Substitutions in a minibinder against ubiquitin-conjugating enzyme E2 2

The surface this binder covers is a largely helical patch near the C-terminal end of ubiquitin-conjugating enzyme E2 2 from Pezizomycotina. Bordered by loops, it presents a mixture of nonpolar, polar and charged side chains. The binder has 68 residues and meets it with two helices joined by a loop. All structures and outcomes here are computed predictions, and none has been tested experimentally.

Target sequence: MSSSQSPASRRLLQELKKHDSSVSAQYMEELGPVSDDDILHWSCILLGPQGTAYEGCRWKIDIQIPETYPQQPPVLTFKTPVLHPNVHDKTGEICLDLLRGTAWSPLYTIEKTVEAVSHLLSEPEITSPLNVDAANVLRAGDQVGYESLVRIWGVMFAGKPPTLGRF

Starting binder sequence: EEEEEEEEEEEEEEEEEYKSLKSYAKLLFKAINWLIKNGFDEDEVFGEIFSTLKRRIKIVKKKMAKLR

In silico complex, binder last:
């Protein structure tokens, strides 16, 4: 079990103290530790970016933080299903360069990583997908088909209001 | 030579389009099966599905008209 005395714990407590929910409100809600006993396990509600088919969606994000943080990035996982080329359809694993290798910087915060996931929703990477079917639709330029499936997933899982019945 | 390259590009585009349609259908069918299994209100969710399909059909019709 991680300890609140670790260097990672001090850094995370500082980040929590500086977190201004009013500034981040367009991206997320409820960012913070799941319990008082484990500062290395956070969660938040990711909000669907305005102007996208994800708008109105809310997803629970699980945030596992290594004891070596901030030298190594956190691991973020969708616990609420989402349809996206860079999110694994069964595990919720997220493929995002900022959270890997050379693109990670110790200057980035947990809040920054959540904001990066929000940006990924708007700017998918289709060359090396975790969800091949979603990428296949988007790669062929079928934006309408892609967005329709995204909206269906949002209504099914993510609290998105259905379209007002135009039949 | 140029005609062969154009034919290869058309075949690659058709294969990619077919793959895209297969993936779309697979995902849509997965959503429908999930809704049936979970007892969701069919009118609301199928309404979203049908509204989306109508929009896609309209776009395909425009593309077909332009090819004339």
């Amino acid at each position: 079990m991680s300890s609140s005395q670790s260097p990672a714990s001090r850094r995370l407590l500082q980040e929590l103290k500086k977190h201004d929910s009013s500034v981040s409100a367009q991206y997320m809600e409820e960012l913070g530790p799941v319990s008082d006993d484990d500062i290395l396990h956070w969660s938040c509600i990711l909000l669907g970016p305005q102007g996208t088919a994800y708008e109105g969606c809310r997803w629970k994000i699980d945030i596992q933080i290594p004891e070596t943080y901030p030298q190594q990035p956190p691991v973020l996982t969708f616990k609420t299903p989402v349809l996206h080329p860079n999110v694994h359809d069964k595990t919720g694993e997220i493929c995002l360069d900022l959270l890997r290798g050379t693109a990670w910087s110790p200057l980035y915060t947990i809040e920054k990583t959540v904001e990066a996931v929000s940006h990924l929703l708007s700017e998918p990477e289709i060359t090396s997908p975790l969800n091949v079917d979603a990428a296949n639709v988007l790669r062929a330029g079928d934006q309408v088909g892609y967005e329709s499936l995204v909206r269906i997933w949002g209504v099914m899982f993510a609290g998105k209001p259905p379209t007002l019945g135009r039949f | 030579e140029e005609e062969e390259e154009e034919e290869e590009e058309e075949e690659e585009e058709e294969e990619e389009e077919y793959k895209s349609l297969k993936s779309y259908a697979k995902l849509l069918f997965k959503a429908i099966n999930w809704l049936i299994k979970n007892g969701f209100d069919e009118d609301e969710v199928f309404g979203e599905i049908f509204s989306t399909l109508k929009r896609r059909i309209k776009i395909v019709k425009k593309k077909m008209a332009k090819l004339r």

Each mutant is made from, and compared with, the reference, meaning the best design so far. The starting binder is the first reference. Substitutions are always in the binder, and target residues are identified as such.

Mutant 1. Problem: In helix 1, S23 hydrogen-bonds to target D133 and N136, while L27 rests against target L83, D133, L149 and W153. What do S23->G and L27->Q do together? Solution: The mutant ranks far lower, and no reliable binding pose emerges. Glycine has no hydroxyl and tends to destabilize helices, while glutamine brings a polar amide to mostly nonpolar neighbours. Either change could be responsible.

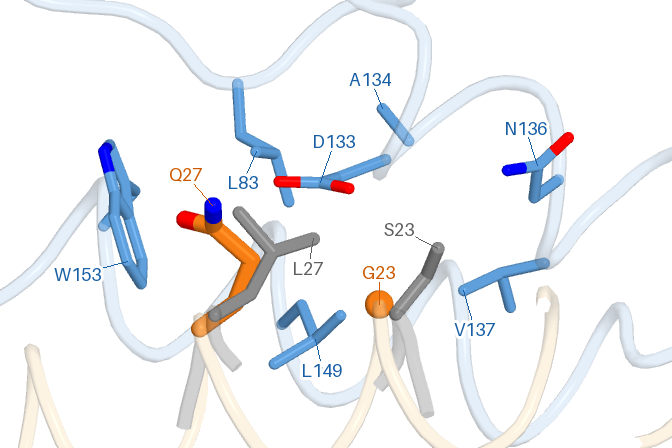
S23->G and L27->Q near target L83, D133, N136, L149 and W153, with old side chains in gray, new ones in orange and target residues in blue. Only one of the repeated predictions is pictured each time, with dashes for its possible hydrogen bonds; the text goes by what most predictions agree on, which may be fewer bonds.

Mutant 2. Problem: A31, in helix 1, sits against target W153 and M156. How does A31->E fare? Solution: Predicted affinity falls sharply, and the binder's placement becomes uncertain. Glutamate probably asks a tight, nonpolar spot to accept both extra bulk and a charge cut off from water.

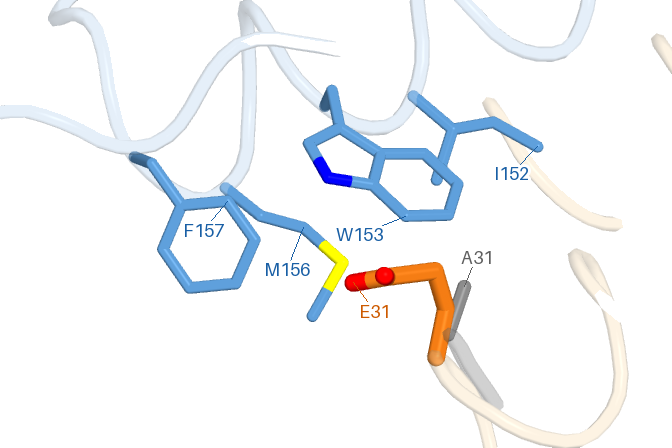
A31->E with target I152, W153, M156 and F157.

Mutant 3. Problem: S23 hydrogen-bonds to target D133 and N136, whereas F40, in the binder's loop, has no lasting target contact. What follows from S23->N with F40->Y? Solution: This is a much poorer predicted binder, with no dependable pose. Asparagine can form hydrogen bonds, but its larger amide may not fit where the hydroxyl does. A contribution from F40->Y cannot be excluded.

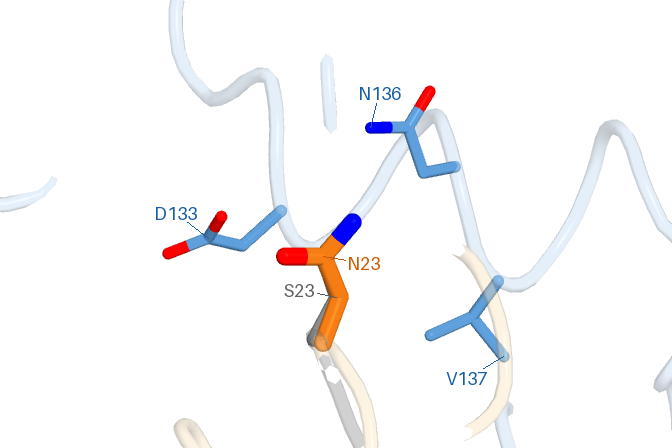
S23->N with target D133, N136 and V137.

Mutant 4. Problem: E16, in helix 1, lies against target R139 and A140. What is the effect of E16->W? Solution: The ranking is essentially unchanged, so E16 stays. Tryptophan contacts target N136 and R139, exchanging one partner for another. This position seems to lie at a tolerant edge, where a large ring adds little.

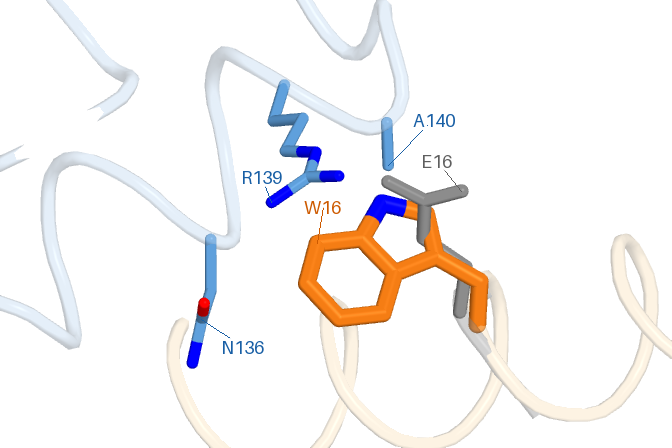
E16->W with target N136, R139 and A140.

Mutant 5. Problem: V45, in helix 2, only grazes target V155. Does V45->I change the prediction? Solution: Predicted affinity holds about level, and valine is kept. Isoleucine lies against target V155 and P162, but binder I59 loses its contact with target V144. The local gain may be too small to matter, or may be offset.

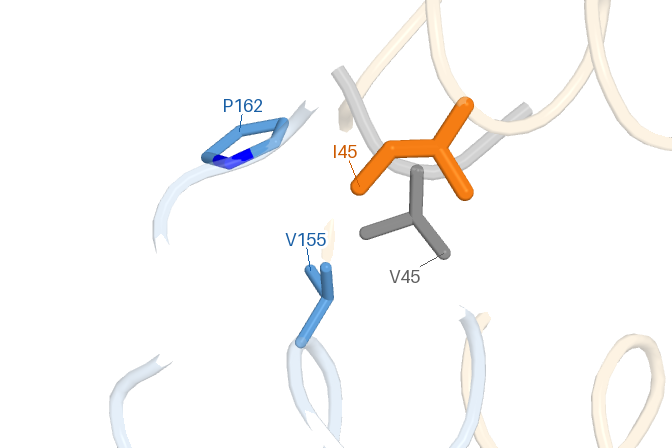
V45->I with target V155 and P162.

Mutant 6. Problem: Y24, in helix 1, covers target G145 and L149 and hydrogen-bonds to target S148. What happens with Y24->N? Solution: The substitution is predicted to diminish binding. Asparagine merely brushes target V137, G145 and L149, and binder K19 and I59 lose contacts too. A short polar group probably cannot replace the ring's broad coverage, especially beside a glycine, which leaves room for a large partner.

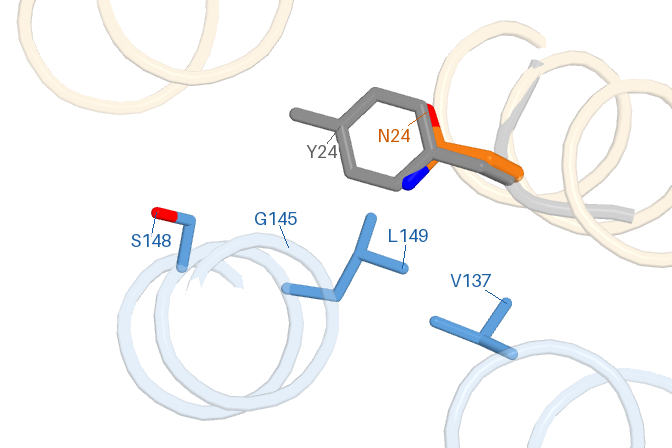
Y24->N with target V137, G145, S148 and L149.

Mutant 7. Problem: In helix 1, L28 touches target L149, and A31 touches target W153 and M156. How does the pair L28->I and A31->F compare? Solution: It ranks lower. I28 still meets target L149, while F31 meets target I152 and M156 but not W153. Binder E16, K19 and I59 each lose a contact. The ring may wedge the helix out of position, although the effect of isoleucine is not separated.

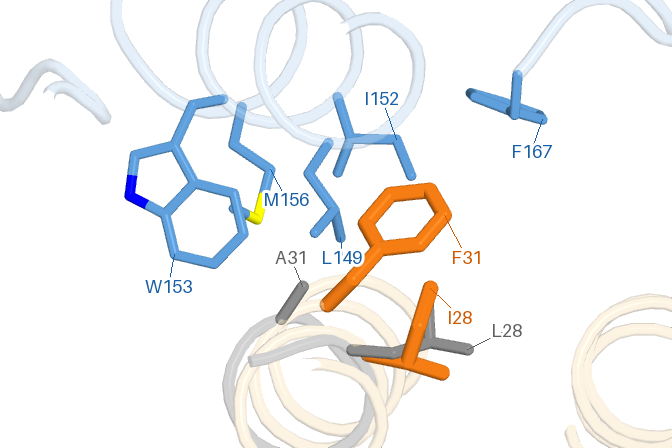
L28->I and A31->F with target L149, I152, W153, M156 and F167.

Mutant 8. Problem: R55, in helix 2, is close to another positive charge, target R151. What does R55->Q do? Solution: Predicted affinity hardly moves, and R55 remains. Glutamine removes the like-charge pairing and touches target V144, which binder I59 no longer reaches. The repulsion is probably mild, perhaps because water screens it.

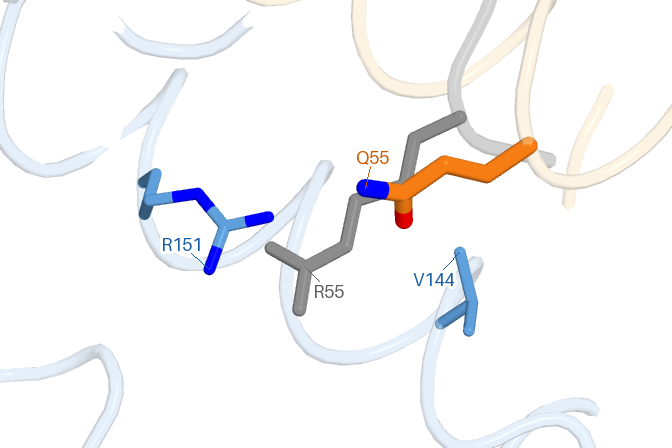
R55->Q with target V144 and R151.

Mutant 9. Problem: S23 lies against target D133 and hydrogen-bonds to both it and target N136. What is the result of S23->H alone? Solution: Predicted affinity is far lower, and the pose cannot be trusted. This time position 23 is isolated. Together with the glycine and asparagine mutants, the result suggests that the site needs both serine's small size and its hydroxyl.

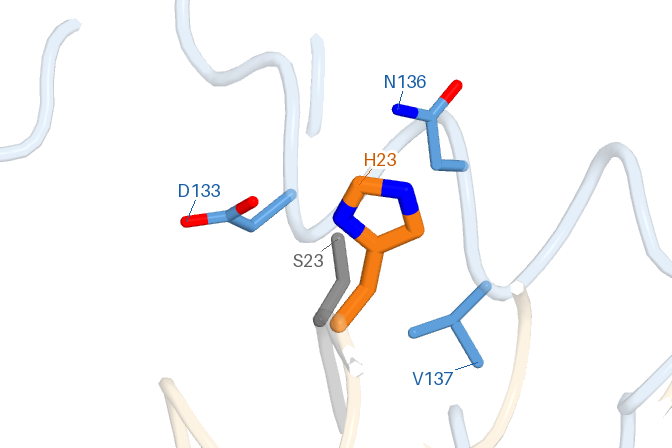
S23->H with target D133, N136 and V137.

Mutant 10. Problem: W34, in helix 1, leans on target M156 and F157. How does W34->Y rank? Solution: It ranks about level with the reference, which keeps W34. Tyrosine contacts the same target residues, so a smaller aromatic face appears sufficient for this nonpolar patch.

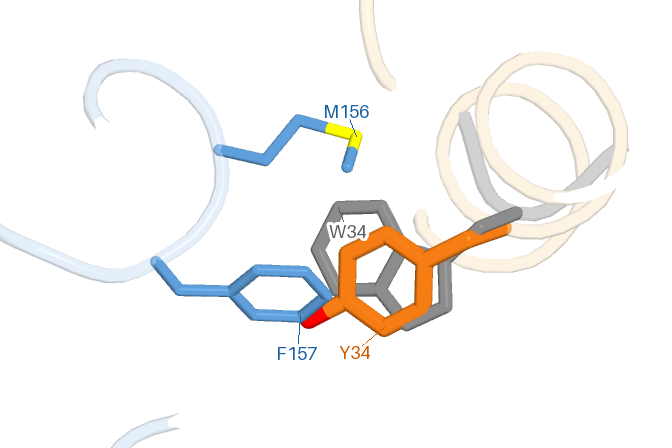
W34->Y with target M156 and F157.

Mutant 11. Problem: K19, in helix 1, contacts target N136, and F50, in helix 2, contacts target F167. What comes of K19->Q with F50->Y? Solution: Predicted affinity is much the same, and neither is adopted. Q19 only skims target N136, and Y50 has no consistent partner. Binder I49 leaves target I152, while binder R55 gains target V144. The lost contacts seem dispensable, unless the effects cancel.

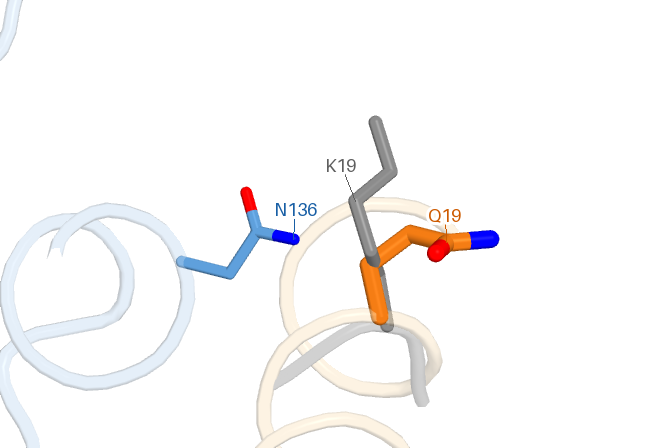
K19->Q with target N136.

Mutant 12. Problem: L28 rests on target L149, while K54, in helix 2, makes no stable target contact. What do L28->R and K54->Q produce? Solution: The mutant is a poorer predicted binder. R28 scarcely reaches target L149, and Q54 remains without a partner. Binder F40 gains target V155, but binder K30 loses its salt bridge to target D89, A31 leaves target W153, and K19 leaves target N136. A charge beside the target's leucine is the likelier cause, though it is not tested alone.

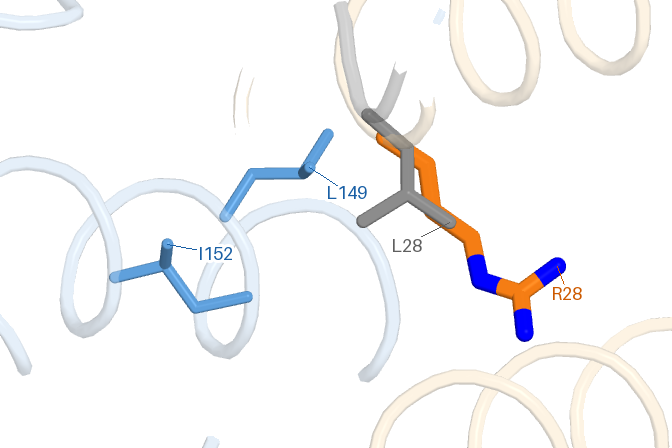
L28->R with target L149 and I152.

Mutant 13. Problem: D41, in the binder's loop, has no persistent contact with the target. What does D41->W do? Solution: It is predicted to boost binding, and this mutant becomes the reference. W41 has no persistent contact either, but the pose shifts. Binder S20 now hydrogen-bonds to the backbone of target N136, Y24 reaches target V137, and E44 reaches target L164. Binder E16 leaves target R139, I59 leaves target V144, and R56 loses its salt bridge to target D142. The benefit seems indirect, perhaps through the loop's influence on the helices, and the contacts do not settle its cause.

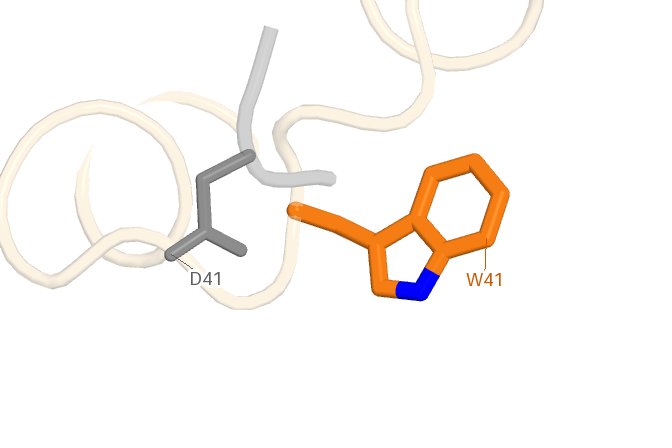
D41->W, with the old binder laid onto the new pose and no target residue close enough to be drawn.

Mutant 14. Problem: In the reference carrying W41, L28 only grazes target L149, while V45 contacts target P162, L164 and F167. How do L28->I and V45->I fare here? Solution: Predicted affinity falls. The pose shifts again, with I28 against target L149 and I45 against target V155 in place of valine's partners. Binder T52, R55 and R56 gain contacts, but S20 and E48 lose their hydrogen bonds to the target backbone. V45->I, neutral in mutant 5, may fit this arrangement less well. Alternatively, L28->I, also present in mutant 7, may carry the cost.

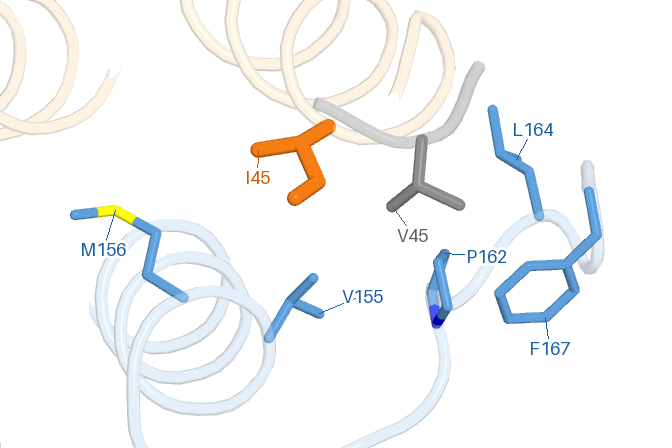
V45->I with target V155, M156, P162, L164 and F167.

Mutant 15. Problem: K30, in helix 1, forms a salt bridge with target D89 and lies along target W153. What is predicted for K30->R? Solution: The mutant ranks lower. Arginine keeps both interactions and also presses against target D89, so the local contacts do not explain the drop. In helix 2, binder E44, V45 and E48 lose contacts with the target's tail, hinting that the broader side chain disturbs the fit elsewhere.

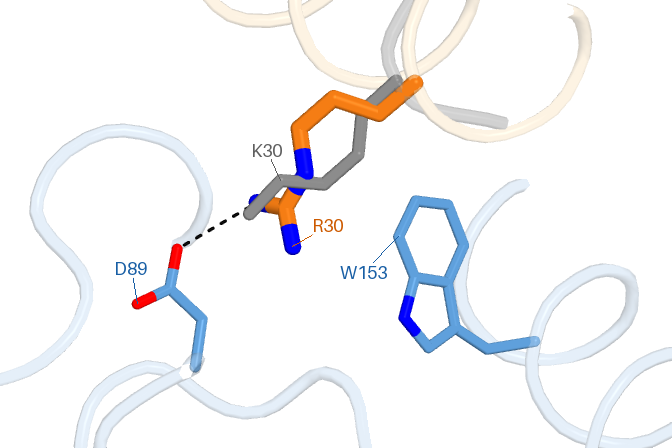
K30->R with target D89 and W153.

Mutant 16. Problem: I49, in helix 2, sits among target I152, V155 and F167. What is the effect of I49->M? Solution: Predicted affinity stays roughly where it is, so I49 is retained. Methionine keeps those partners and adds target M156, while binder L53 reaches target I152. Either nonpolar side chain seems adequate, and extra contacts need not bring a higher rank.

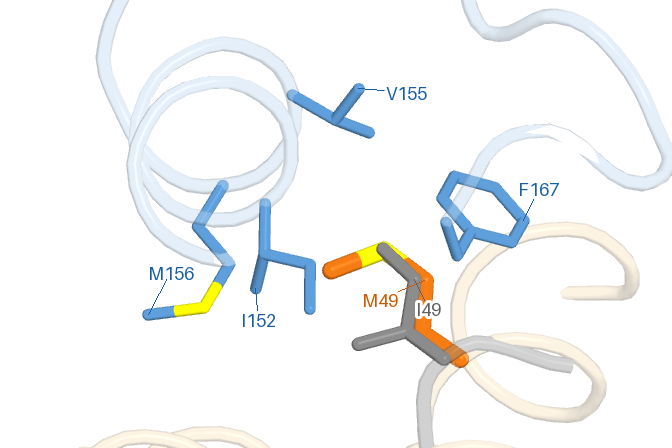
I49->M with target I152, V155, M156 and F167.

Mutant 17. Problem: S20, in helix 1, hydrogen-bonds to the backbone of target N136. E48, in helix 2, touches target L164 and F167 and hydrogen-bonds to the backbone of target G165. What do S20->H and E48->A do together? Solution: Predicted affinity rises, and both join W41 in the new reference. H20 lies against target V137, A140 and D142 and hydrogen-bonds to D142. A48 has no regular partner, and binder E44 and V45 lose contacts with the target's tail. Histidine's pairing of a flat ring with a polar nitrogen plausibly suits this mixed surface, but alanine favors helices and may also help. Neither can be credited alone.

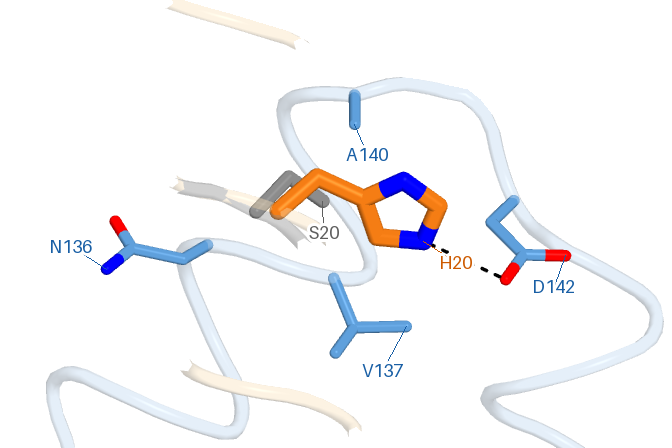
S20->H with target N136, V137, A140 and D142.

Mutant 18. Problem: A31 still sits against target W153 and M156. How does A31->M compare with the reference? Solution: Predicted affinity is lower. Methionine keeps both partners and adds target I152, while binder L27 gains target W153. Added contact evidently does not ensure a better fit. Since the glutamate and phenylalanine mutants also rank lower, limited room at position 31 is the simplest inference.

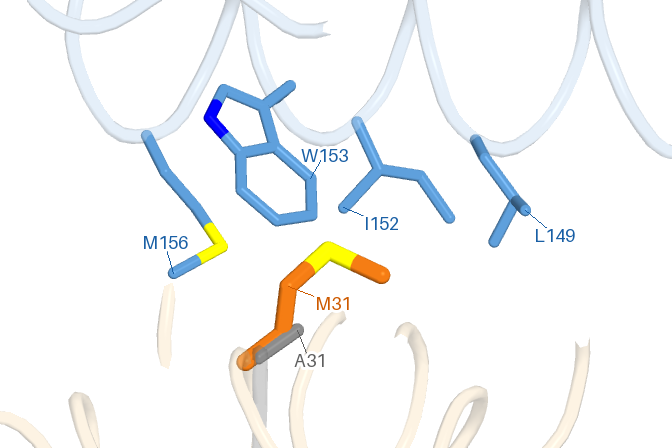
A31->M with target L149, I152, W153 and M156.

The best design overall is mutant 17, which carries S20->H, D41->W and E48->A. It ranks far higher than the starting binder, and its interface is predicted with confidence.

Final binder sequence: EEEEEEEEEEEEEEEEEYKHLKSYAKLLFKAINWLIKNGFWEDEVFGAIFSTLKRRIKIVKKKMAKLR

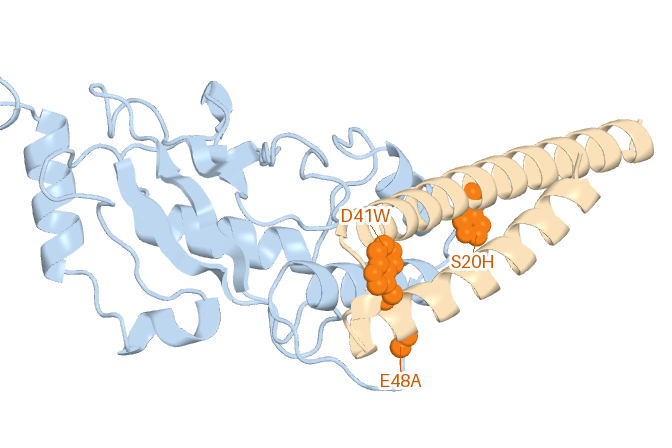
The whole final complex, with the target in pale blue, the binder in pale orange and the side chains that differ from the start as orange spheres.

Against this target, the predictions favor a binder whose first helix fits closely, with small side chains at two positions: serine at 23, hydrogen-bonding to target D133 and N136, and alanine at 31, against target W153 and M156. They also favor a large ring at binder position 24 over target G145 and L149, and lysine over arginine at 30, opposite target D89. Leucines at binder positions 27 and 28, near target L149, appear worth keeping, although they are changed only in paired substitutions.

Around target V155, M156 and F157, nonpolar side chains fit with some latitude: tryptophan or tyrosine at binder position 34, and isoleucine or methionine at 49. Binder positions 16 and 55 tolerate the replacements tried. The predicted gains come from tryptophan at loop position 41, apparently acting indirectly, and from histidine at 20, facing target D142, combined with alanine at 48.

The predictions argue against replacing S23, adding bulk or charge at 31, and trading the ring at 24 for a short polar group. More tentatively, they disfavor polar or charged side chains at 27 and 28, where the binder faces the target's nonpolar core patch.